User: The target is the dinitrogenase iron-molybdenum cofactor biosynthesis domain-containing protein from candidate division MSBL1.

Target sequence: MRIAVSADGQRLESQISPVFGRCPFFIVVETEDDEIVEREVLENSAMEQPSGAGTAAVQLVGDKDVDVVISGGIGPKAFSALKQWKIKAFKGEPGPVRYNLDKFLEGELEEVESATGSPGMGRADRK

Starting minibinder: NFFKYMNLEEIIRYIYREFYRLYEILRRLRREGASEEEIEYYKEELQRLMFKAHDYIDEDSEEMRELYKGYLIARYQ

Predicted structure:
């Protein structure tokens, strides 16, 4: 599973960003059996765009085969694009990226409900 | 919910007022050499405000862009 977290910095100890489309970094992790096995930092090229930053940020993480996004906030346009890319969105909490990853893996973050009302489908074996 | 009885304009104005209040507190604390713990408290309060602001202010708006730019300055400068 590949998870992107919006971040104010480049480390797992960095704070989760309160915004999605204009955050400076995405920290992308690969997980296997709920363990982080790989990580990559993406600089968000959409950060300074005059408009369309949310949609551009979705394309950026989607091109990295991200399955899940965690962010402090996800605007309506970004959410619609995430839906089109079949990327699930979860509401992060104030705190480090690592903290939010751990909460997600424990099933403790809330999925952001789409405008279409589509709740996130868990894995077939549900924890 | 504190915002239950406010219209959108009133909520946005409240968010701006709180943002500038926290911004100035952080500037003063840093100038005065306050403890890392006290500075961290107000950095966390500012982050919580930004999380709430995203519920009411469009991510693509000029307002949000200006707030987030100020947030990064206030939190990391």
């Amino acid at each position: 599973m590949r998870i992107a977290v919006s971040a104010d910095g480049q480390r797992l100890e960095s704070q989760i960003s309160p915004v999605f489309g204009r955050c400076p970094f995405f920290i992308v992790v690969e997980t296997e059996d709920d363990e982080i096995v790989e990580r990559e930092v993406l600089e968000n090229s959409a950060m300074e765009q005059p408009s369309g930053a949310g949609t551009a940020a979705v394309q950026l993480v989607g091109d990295k085969d991200v399955d899940v996004v965690i962010s402090g906030g996800i605007g309506p346009k970004a959410f619609s694009a995430l839906k089109q890319w079949k990327i699930k969105a979860f509401k992060g909490e104030p705190g480090p990226v690592r903290y939010n990853l751990d909460k997600f893996l424990e099933g403790e973050l809330e999925e952001v409900e789409s405008a279409t009302g589509s709740p996130g489908m868990g894995r077939a074996d549900r924890k | 919910n504190f915002f239950k009885y406010m219209n959108l304009e009133e909520i946005i104005r409240y968010i701006y007022r709180e943002f500038y209040r926290l911004y100035e507190i952080l500037r003063r604390l840093r100038r005065e050499g306050a403890s890392e713990e006290e500075i961290e408290y107000y950095k966390e309060e500012l982050q919580r405000l930004m999380f709430k602001a995203h519920d009411y202010i469009d991510e693509d708006s000029e307002e949000m862009r200006e707030l987030y730019k100020g947030y990064l300055i206030a939190r990391y400068q």

Model: All structures and effects discussed here are a structural model's predictions, plausible but unconfirmed by experiment.

User: What does Glu59Trp do to the binder?

Model: It is predicted to weaken binding. Glu59, in a binder loop, hydrogen-bonds to the backbone of target Phe20, Gly21 and Gly75. With tryptophan, the binder has no reliable placement, probably because a bulky ring cannot replace the carboxylate's bonds. The starting design remains the template.

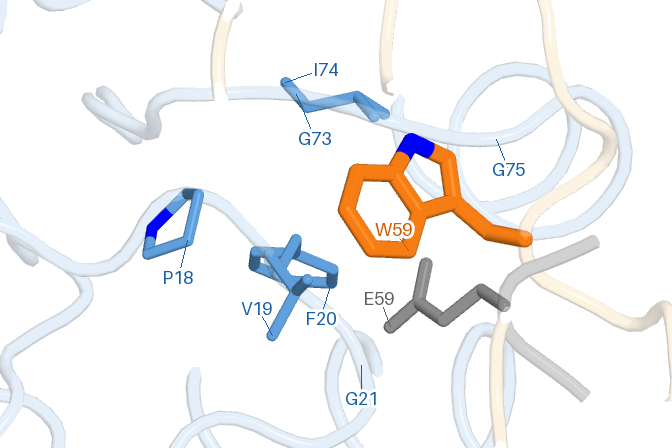
Glu59Trp, with the old side chain gray, the new one orange, and target residues including Phe20, Gly21 and Gly75 blue. Throughout, dashed lines are the polar contacts of just the one model drawn; some don't hold up in repeat predictions, and the text doesn't count them.

User: What about Gln47Tyr, in helix 2?

Model: The mutation is predicted to be neutral and is not kept. Glutamine hydrogen-bonds to target Gln15 and the Ile16 backbone and rests on Pro94. Tyrosine still touches all of them, trading the Gln15 bond for one to the Gly95 backbone. Binder Tyr68, however, loses its bonds to target Asp8 and Ser17, which may cancel any gain.

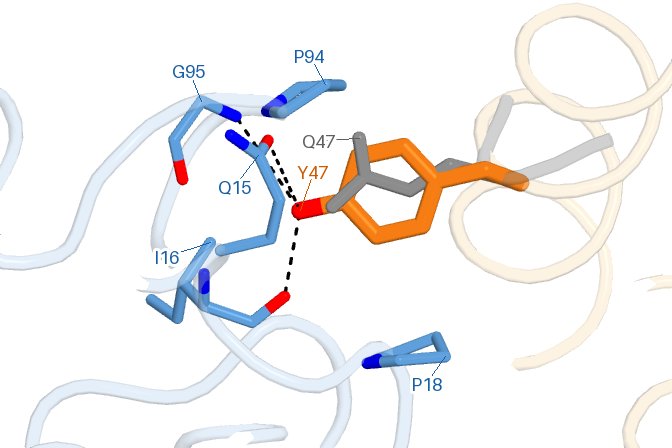
Gln47Tyr beside target Gln15, Ile16, Pro94 and Gly95.

User: And Gln47Arg?

Model: This is inferior by the score. Glutamine's contacts give way to an uncertain complex. A longer, charged side chain may fit poorly between target Gln15 and Pro94.

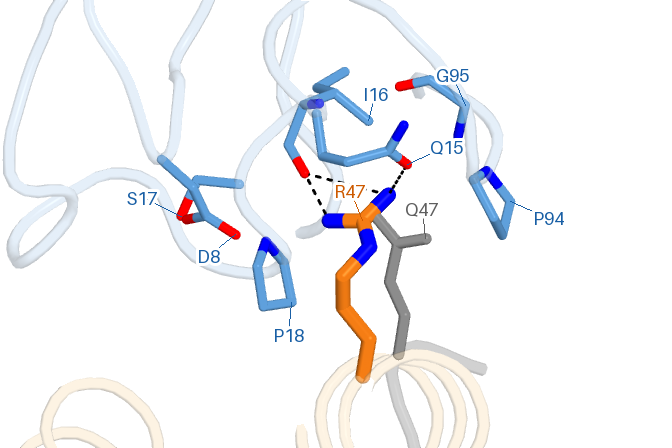
Gln47Arg with target Gln15, Ile16 and Pro94.

User: How does Phe51Leu/Asp60Arg fare?

Model: It is predicted to weaken binding greatly, and no dependable pose emerges. Phe51 in helix 2 lies against target Ile16, Ser17, Pro18, Gly72, Glu93 and Pro94, while binder loop residue Asp60 forms salt bridges with target Arg22 and Lys77. Removing the ring and reversing the charge could both hurt, but this round cannot separate them.

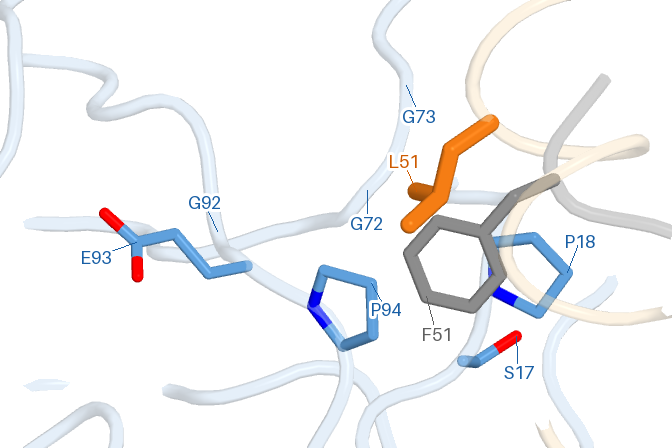
Phe51Leu among target Pro18, Gly72, Glu93 and Pro94.

User: What happens with Met50Thr in helix 2?

Model: Predicted binding is about unchanged, so methionine stays. Both side chains touch target Pro18, suggesting that this contact needs little reach. Binder Gln47 loses its bond to the target Ile16 backbone without evident cost.

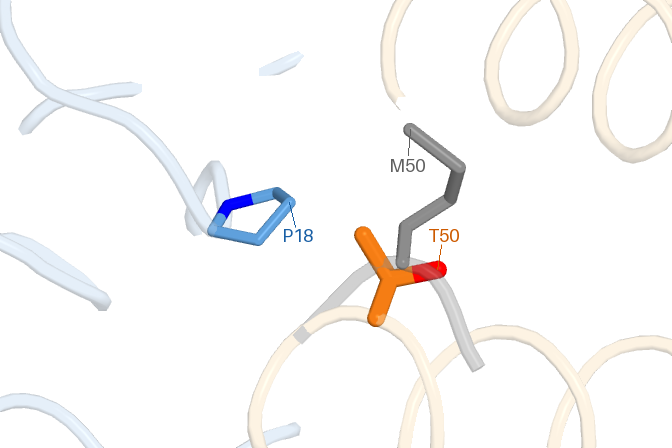
Met50Thr next to target Pro18.

User: And Phe51Lys?

Model: It is predicted to be strongly deleterious. The ring's broad contact is gone, and the binder cannot be placed with confidence. A flexible, charged chain seems a poor match for the patch between target Pro18 and Pro94.

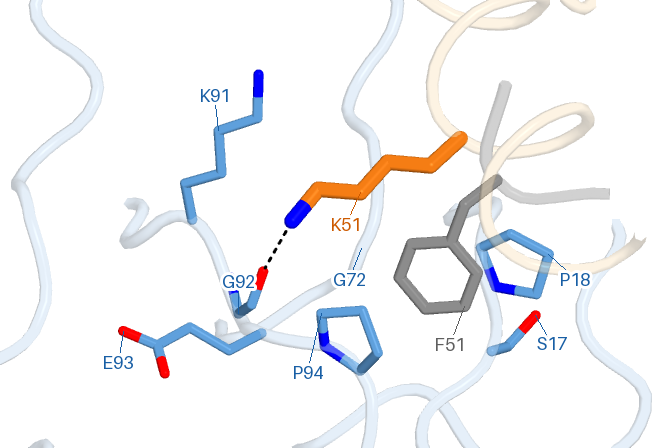
Phe51Lys with target Pro18, Lys91 and Pro94.

User: What does Met64Leu do in helix 3?

Model: It is predicted to be neutral, leaving the template as it is. Methionine rests against target Val19, whereas the shorter leucine only grazes it, so this contact seems to contribute little here.

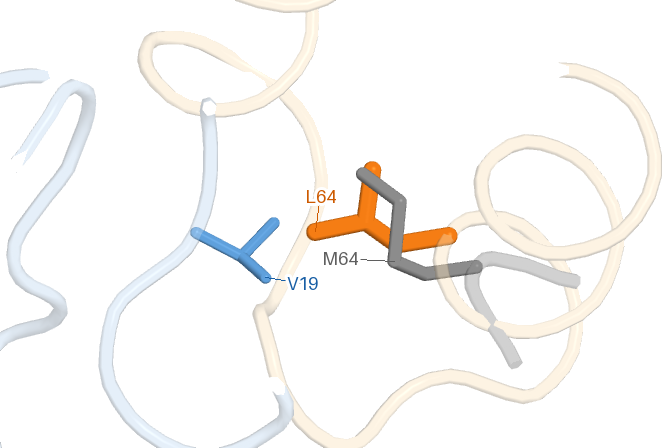
Met64Leu beside target Val19.

User: How about Glu24Asp/Arg75Tyr?

Model: The pair is predicted to strengthen binding and becomes the template. Binder position 24, in helix 1, has no lasting target contact with either side chain. In helix 3, Tyr75 lies against target Gln15 as arginine does, but without the hydrogen bond. Binder Gln47 and Arg65 also lose bonds to the target backbone. The contacts do not explain the gain, and neither mutation can take sole credit.

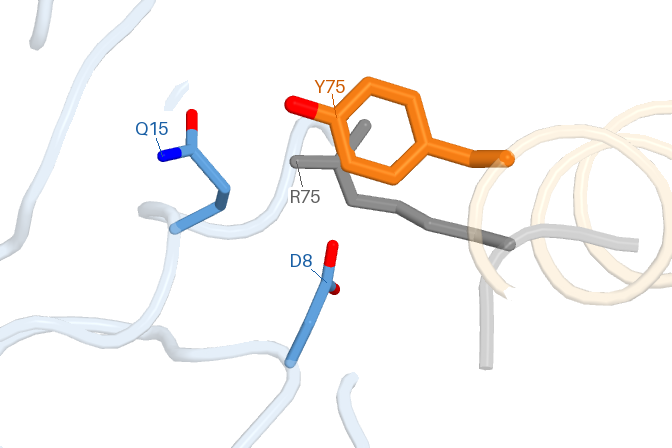
Arg75Tyr near target Asp8 and Gln15.

User: From that template, what does Leu8Lys/Tyr75Ser do?

Model: The result is inferior by the score. Binder position 8, in helix 1, makes no persistent contact either way, and the small serine loses tyrosine's contact with target Gln15. Binder Asp55 also loses its salt bridge to target Lys91. These losses may outweigh new bonds from binder Gln47 to the target backbone, though either mutation could be responsible.

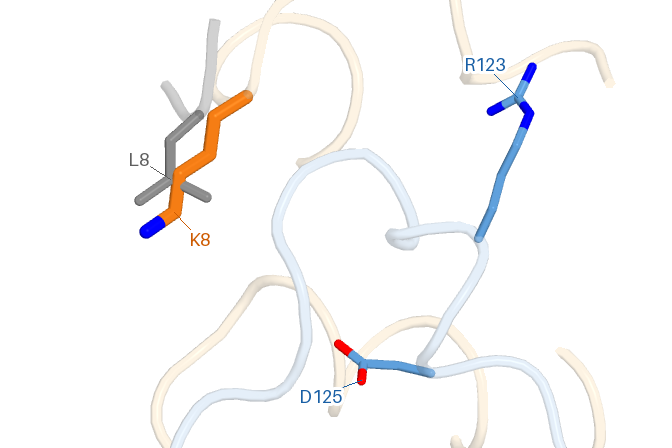
Leu8Lys with target Arg123 and Asp125.

User: And Asp55Ile/Tyr71Asn?

Model: This is predicted to weaken binding sharply, with no trustworthy pose. In helix 2, isoleucine cannot reproduce aspartate's salt bridge to target Lys91. In helix 3, asparagine lacks the ring that tyrosine sets against target Pro18. Either loss could matter.

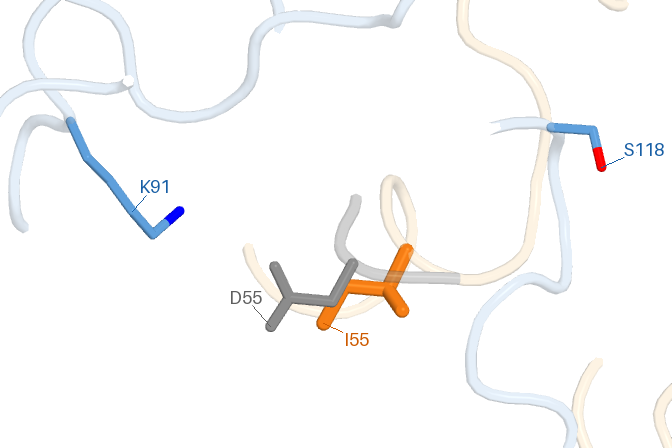
Asp55Ile near target Lys91 and Ser118.

User: What does Gln47Tyr do on the current template?

Model: Here it is predicted to be deleterious. Tyrosine again gives up the hydrogen bond to target Gln15 and bonds to the backbone of Ile16 and Gly95. Meanwhile, binder Met64, Tyr68 and Tyr75 lose touch with target Val19, Pro24 and Gln15, respectively. Accommodating the ring may disturb the seating of helix 3.

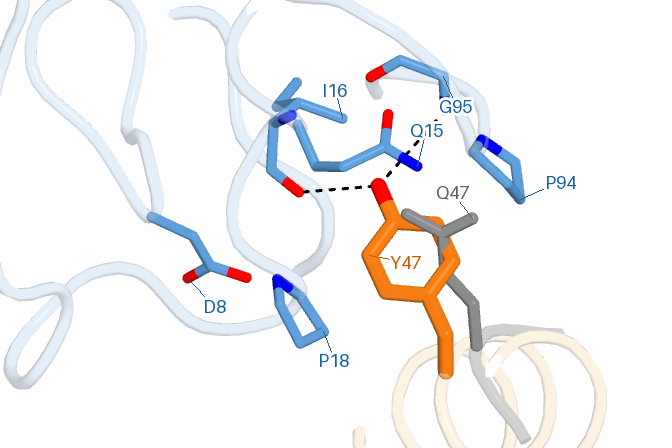
Gln47Tyr among target Gln15, Ile16, Pro94 and Gly95.

User: And Met64Leu on this template?

Model: It is predicted to be beneficial and is carried forward. This time leucine keeps methionine's contact with target Val19. Binder Arg48 now meets target Pro94, and binder Phe51 gains contact with target Gly92 and a bond from its own backbone to Lys91, although binder Glu59 loses some contacts. The branched side chain may let helix 2 settle more closely. A mutation's effect can thus depend on the rest of the sequence.

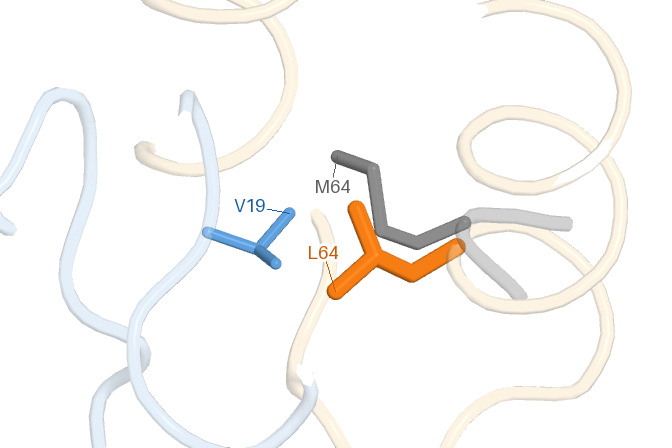
Met64Leu with target Val19.

User: What about Phe51Tyr?

Model: It is far inferior by the score. Tyrosine stays on target Pro18 and Pro94 and adds a hydrogen bond to the Glu93 backbone, but loses the contacts with Ile16, Gly92 and Lys91. The extra hydroxyl probably displaces the ring from a close fit.

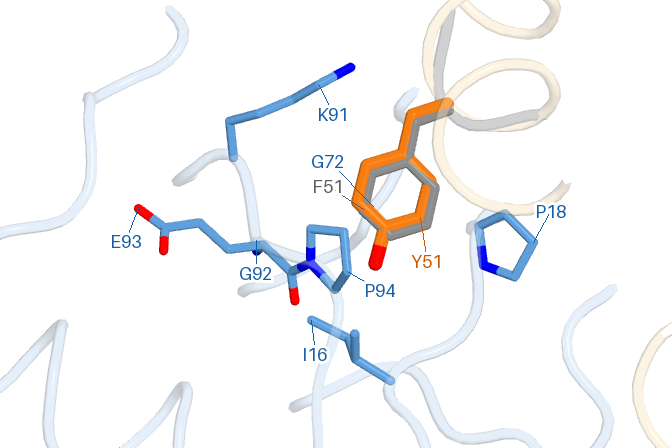
Phe51Tyr amid target Ile16, Pro18, Glu93 and Pro94.

User: How does Asp55His fare?

Model: It is predicted to weaken binding substantially. Histidine touches target Thr116 instead of pairing with Lys91. Binder Phe51 also loses its backbone bond to that lysine, and binder Asp58 loses contacts with target Pro76 and Lys77. This single mutation suggests that the negative charge at position 55 matters.

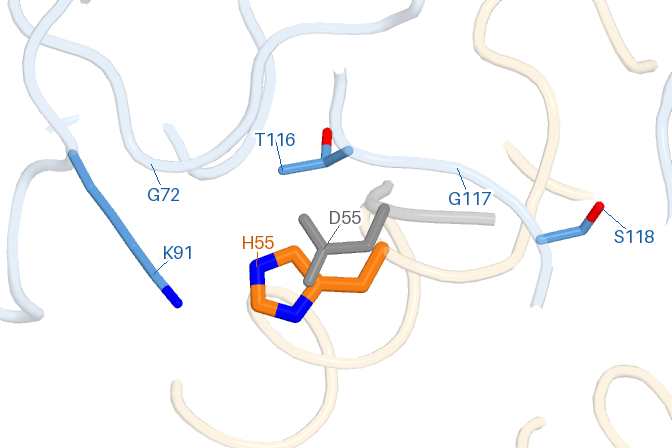
Asp55His near target Lys91 and Thr116.

User: And His54Thr, in helix 2?

Model: This design is superior by the score and becomes the template. Histidine leans on target Val19, Gly73 and Ile74. Threonine sits against Gly73 and hydrogen-bonds to its backbone, while its own backbone bonds to target Thr116. The binder shifts, bringing its Phe51 onto target Ser17 and restoring its Glu59 bond to target Phe20, while its Asp58 leaves target Lys77. A small polar side chain plausibly suits the exposed backbone around a glycine.

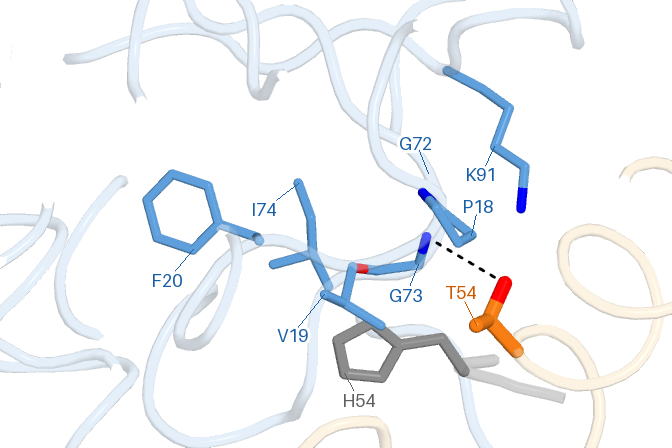
His54Thr beside target Val19, Gly73 and Ile74.

User: What does Arg65Lys do in helix 3?

Model: It is predicted to be deleterious. Both side chains lie against target Arg22, so the like charges remain close. Lysine adds a bond to the target Pro50 backbone, but binder Thr54 loses its bonds to target Gly73 and Thr116, which may be the greater cost.

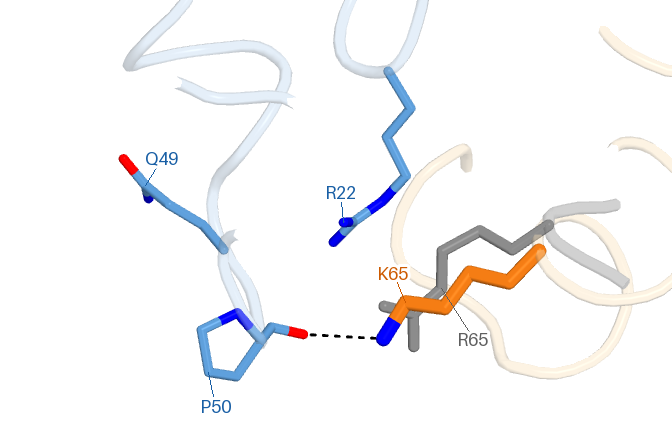
Arg65Lys with target Arg22, Gln49 and Pro50.

User: How about Gln47Phe/Tyr75His?

Model: Together they are predicted to weaken binding greatly. In the template, both positions hydrogen-bond to target Gln15. Phenylalanine retains only the contact with target Pro94, and histidine makes no lasting contact. Losing hold of Gln15 is a likely cause, though each mutation's share is unknown.

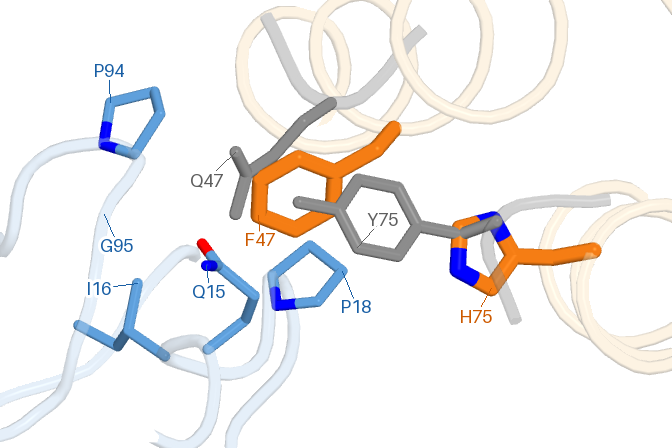
Gln47Phe/Tyr75His near target Gln15, Pro18 and Pro94.

User: And Asp58Asn/Asp60Tyr, in the loop?

Model: By the score, the pair is far inferior. Position 58 only brushes the target before and after. Tyr60 meets target Gly54, Gly75 and Pro76 but forfeits aspartate's salt bridge to Arg22, and binder Thr54 and Tyr75 lose their bonds to target Gly73 and Gln15. Removing negative charge near the target arginine may be the problem, but the mutations are not separated.

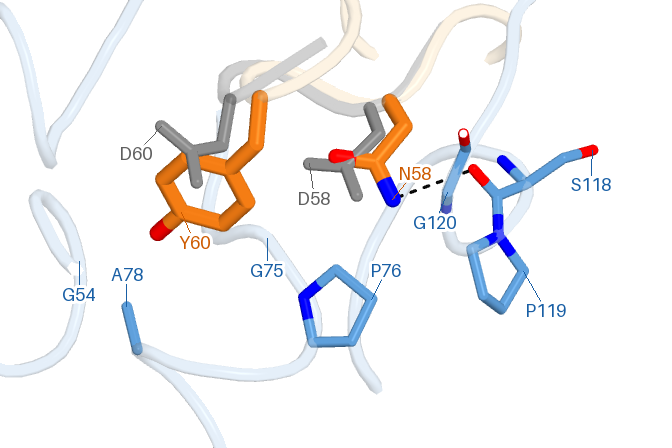
Asp58Asn/Asp60Tyr with target Gly54, Gly75 and Pro76.

User: Which design is best overall, and what does this target want?

Model: The best carries Glu24Asp/His54Thr/Met64Leu/Arg75Tyr. It is far superior to the start by the score, and its interface is confidently predicted.

Final sequence: NFFKYMNLEEIIRYIYREFYRLYDILRRLRREGASEEEIEYYKEELQRLMFKATDYIDEDSEELRELYKGYLIAYYQ

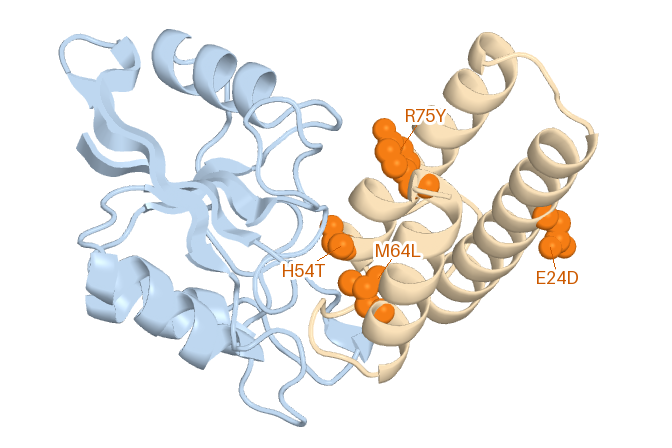
The final complex, with the target pale blue, the binder pale orange and side chains that differ from the start as orange spheres.

In binder helix 2, the predictions favor phenylalanine at 51 between target Pro18 and Pro94, aspartate at 55 facing target Lys91, a small polar threonine at 54 against target Gly73, and glutamine at 47 bonding to target Gln15. Position 50 accepts methionine or threonine. In the loop, they favor acidic side chains, with Glu59 against the target backbone at Phe20 and Gly21, and probably Asp60 opposite target Arg22.

In helix 3, they prefer arginine to lysine at 65 and, depending on background, leucine at 64, although it has no steady contact in the final complex. Tyrosines at 68, 71, 75 and 76 line the target around Asp8, Gln15 and Pro18, but none is tested alone.

The predictions argue against leaving Gln15 on the target without a partner, replacing Phe51 even with tyrosine, removing the interface's acidic groups, or putting arginine or an aromatic ring at 47. A new hydrogen bond is often a poor trade when established contacts are lost with it.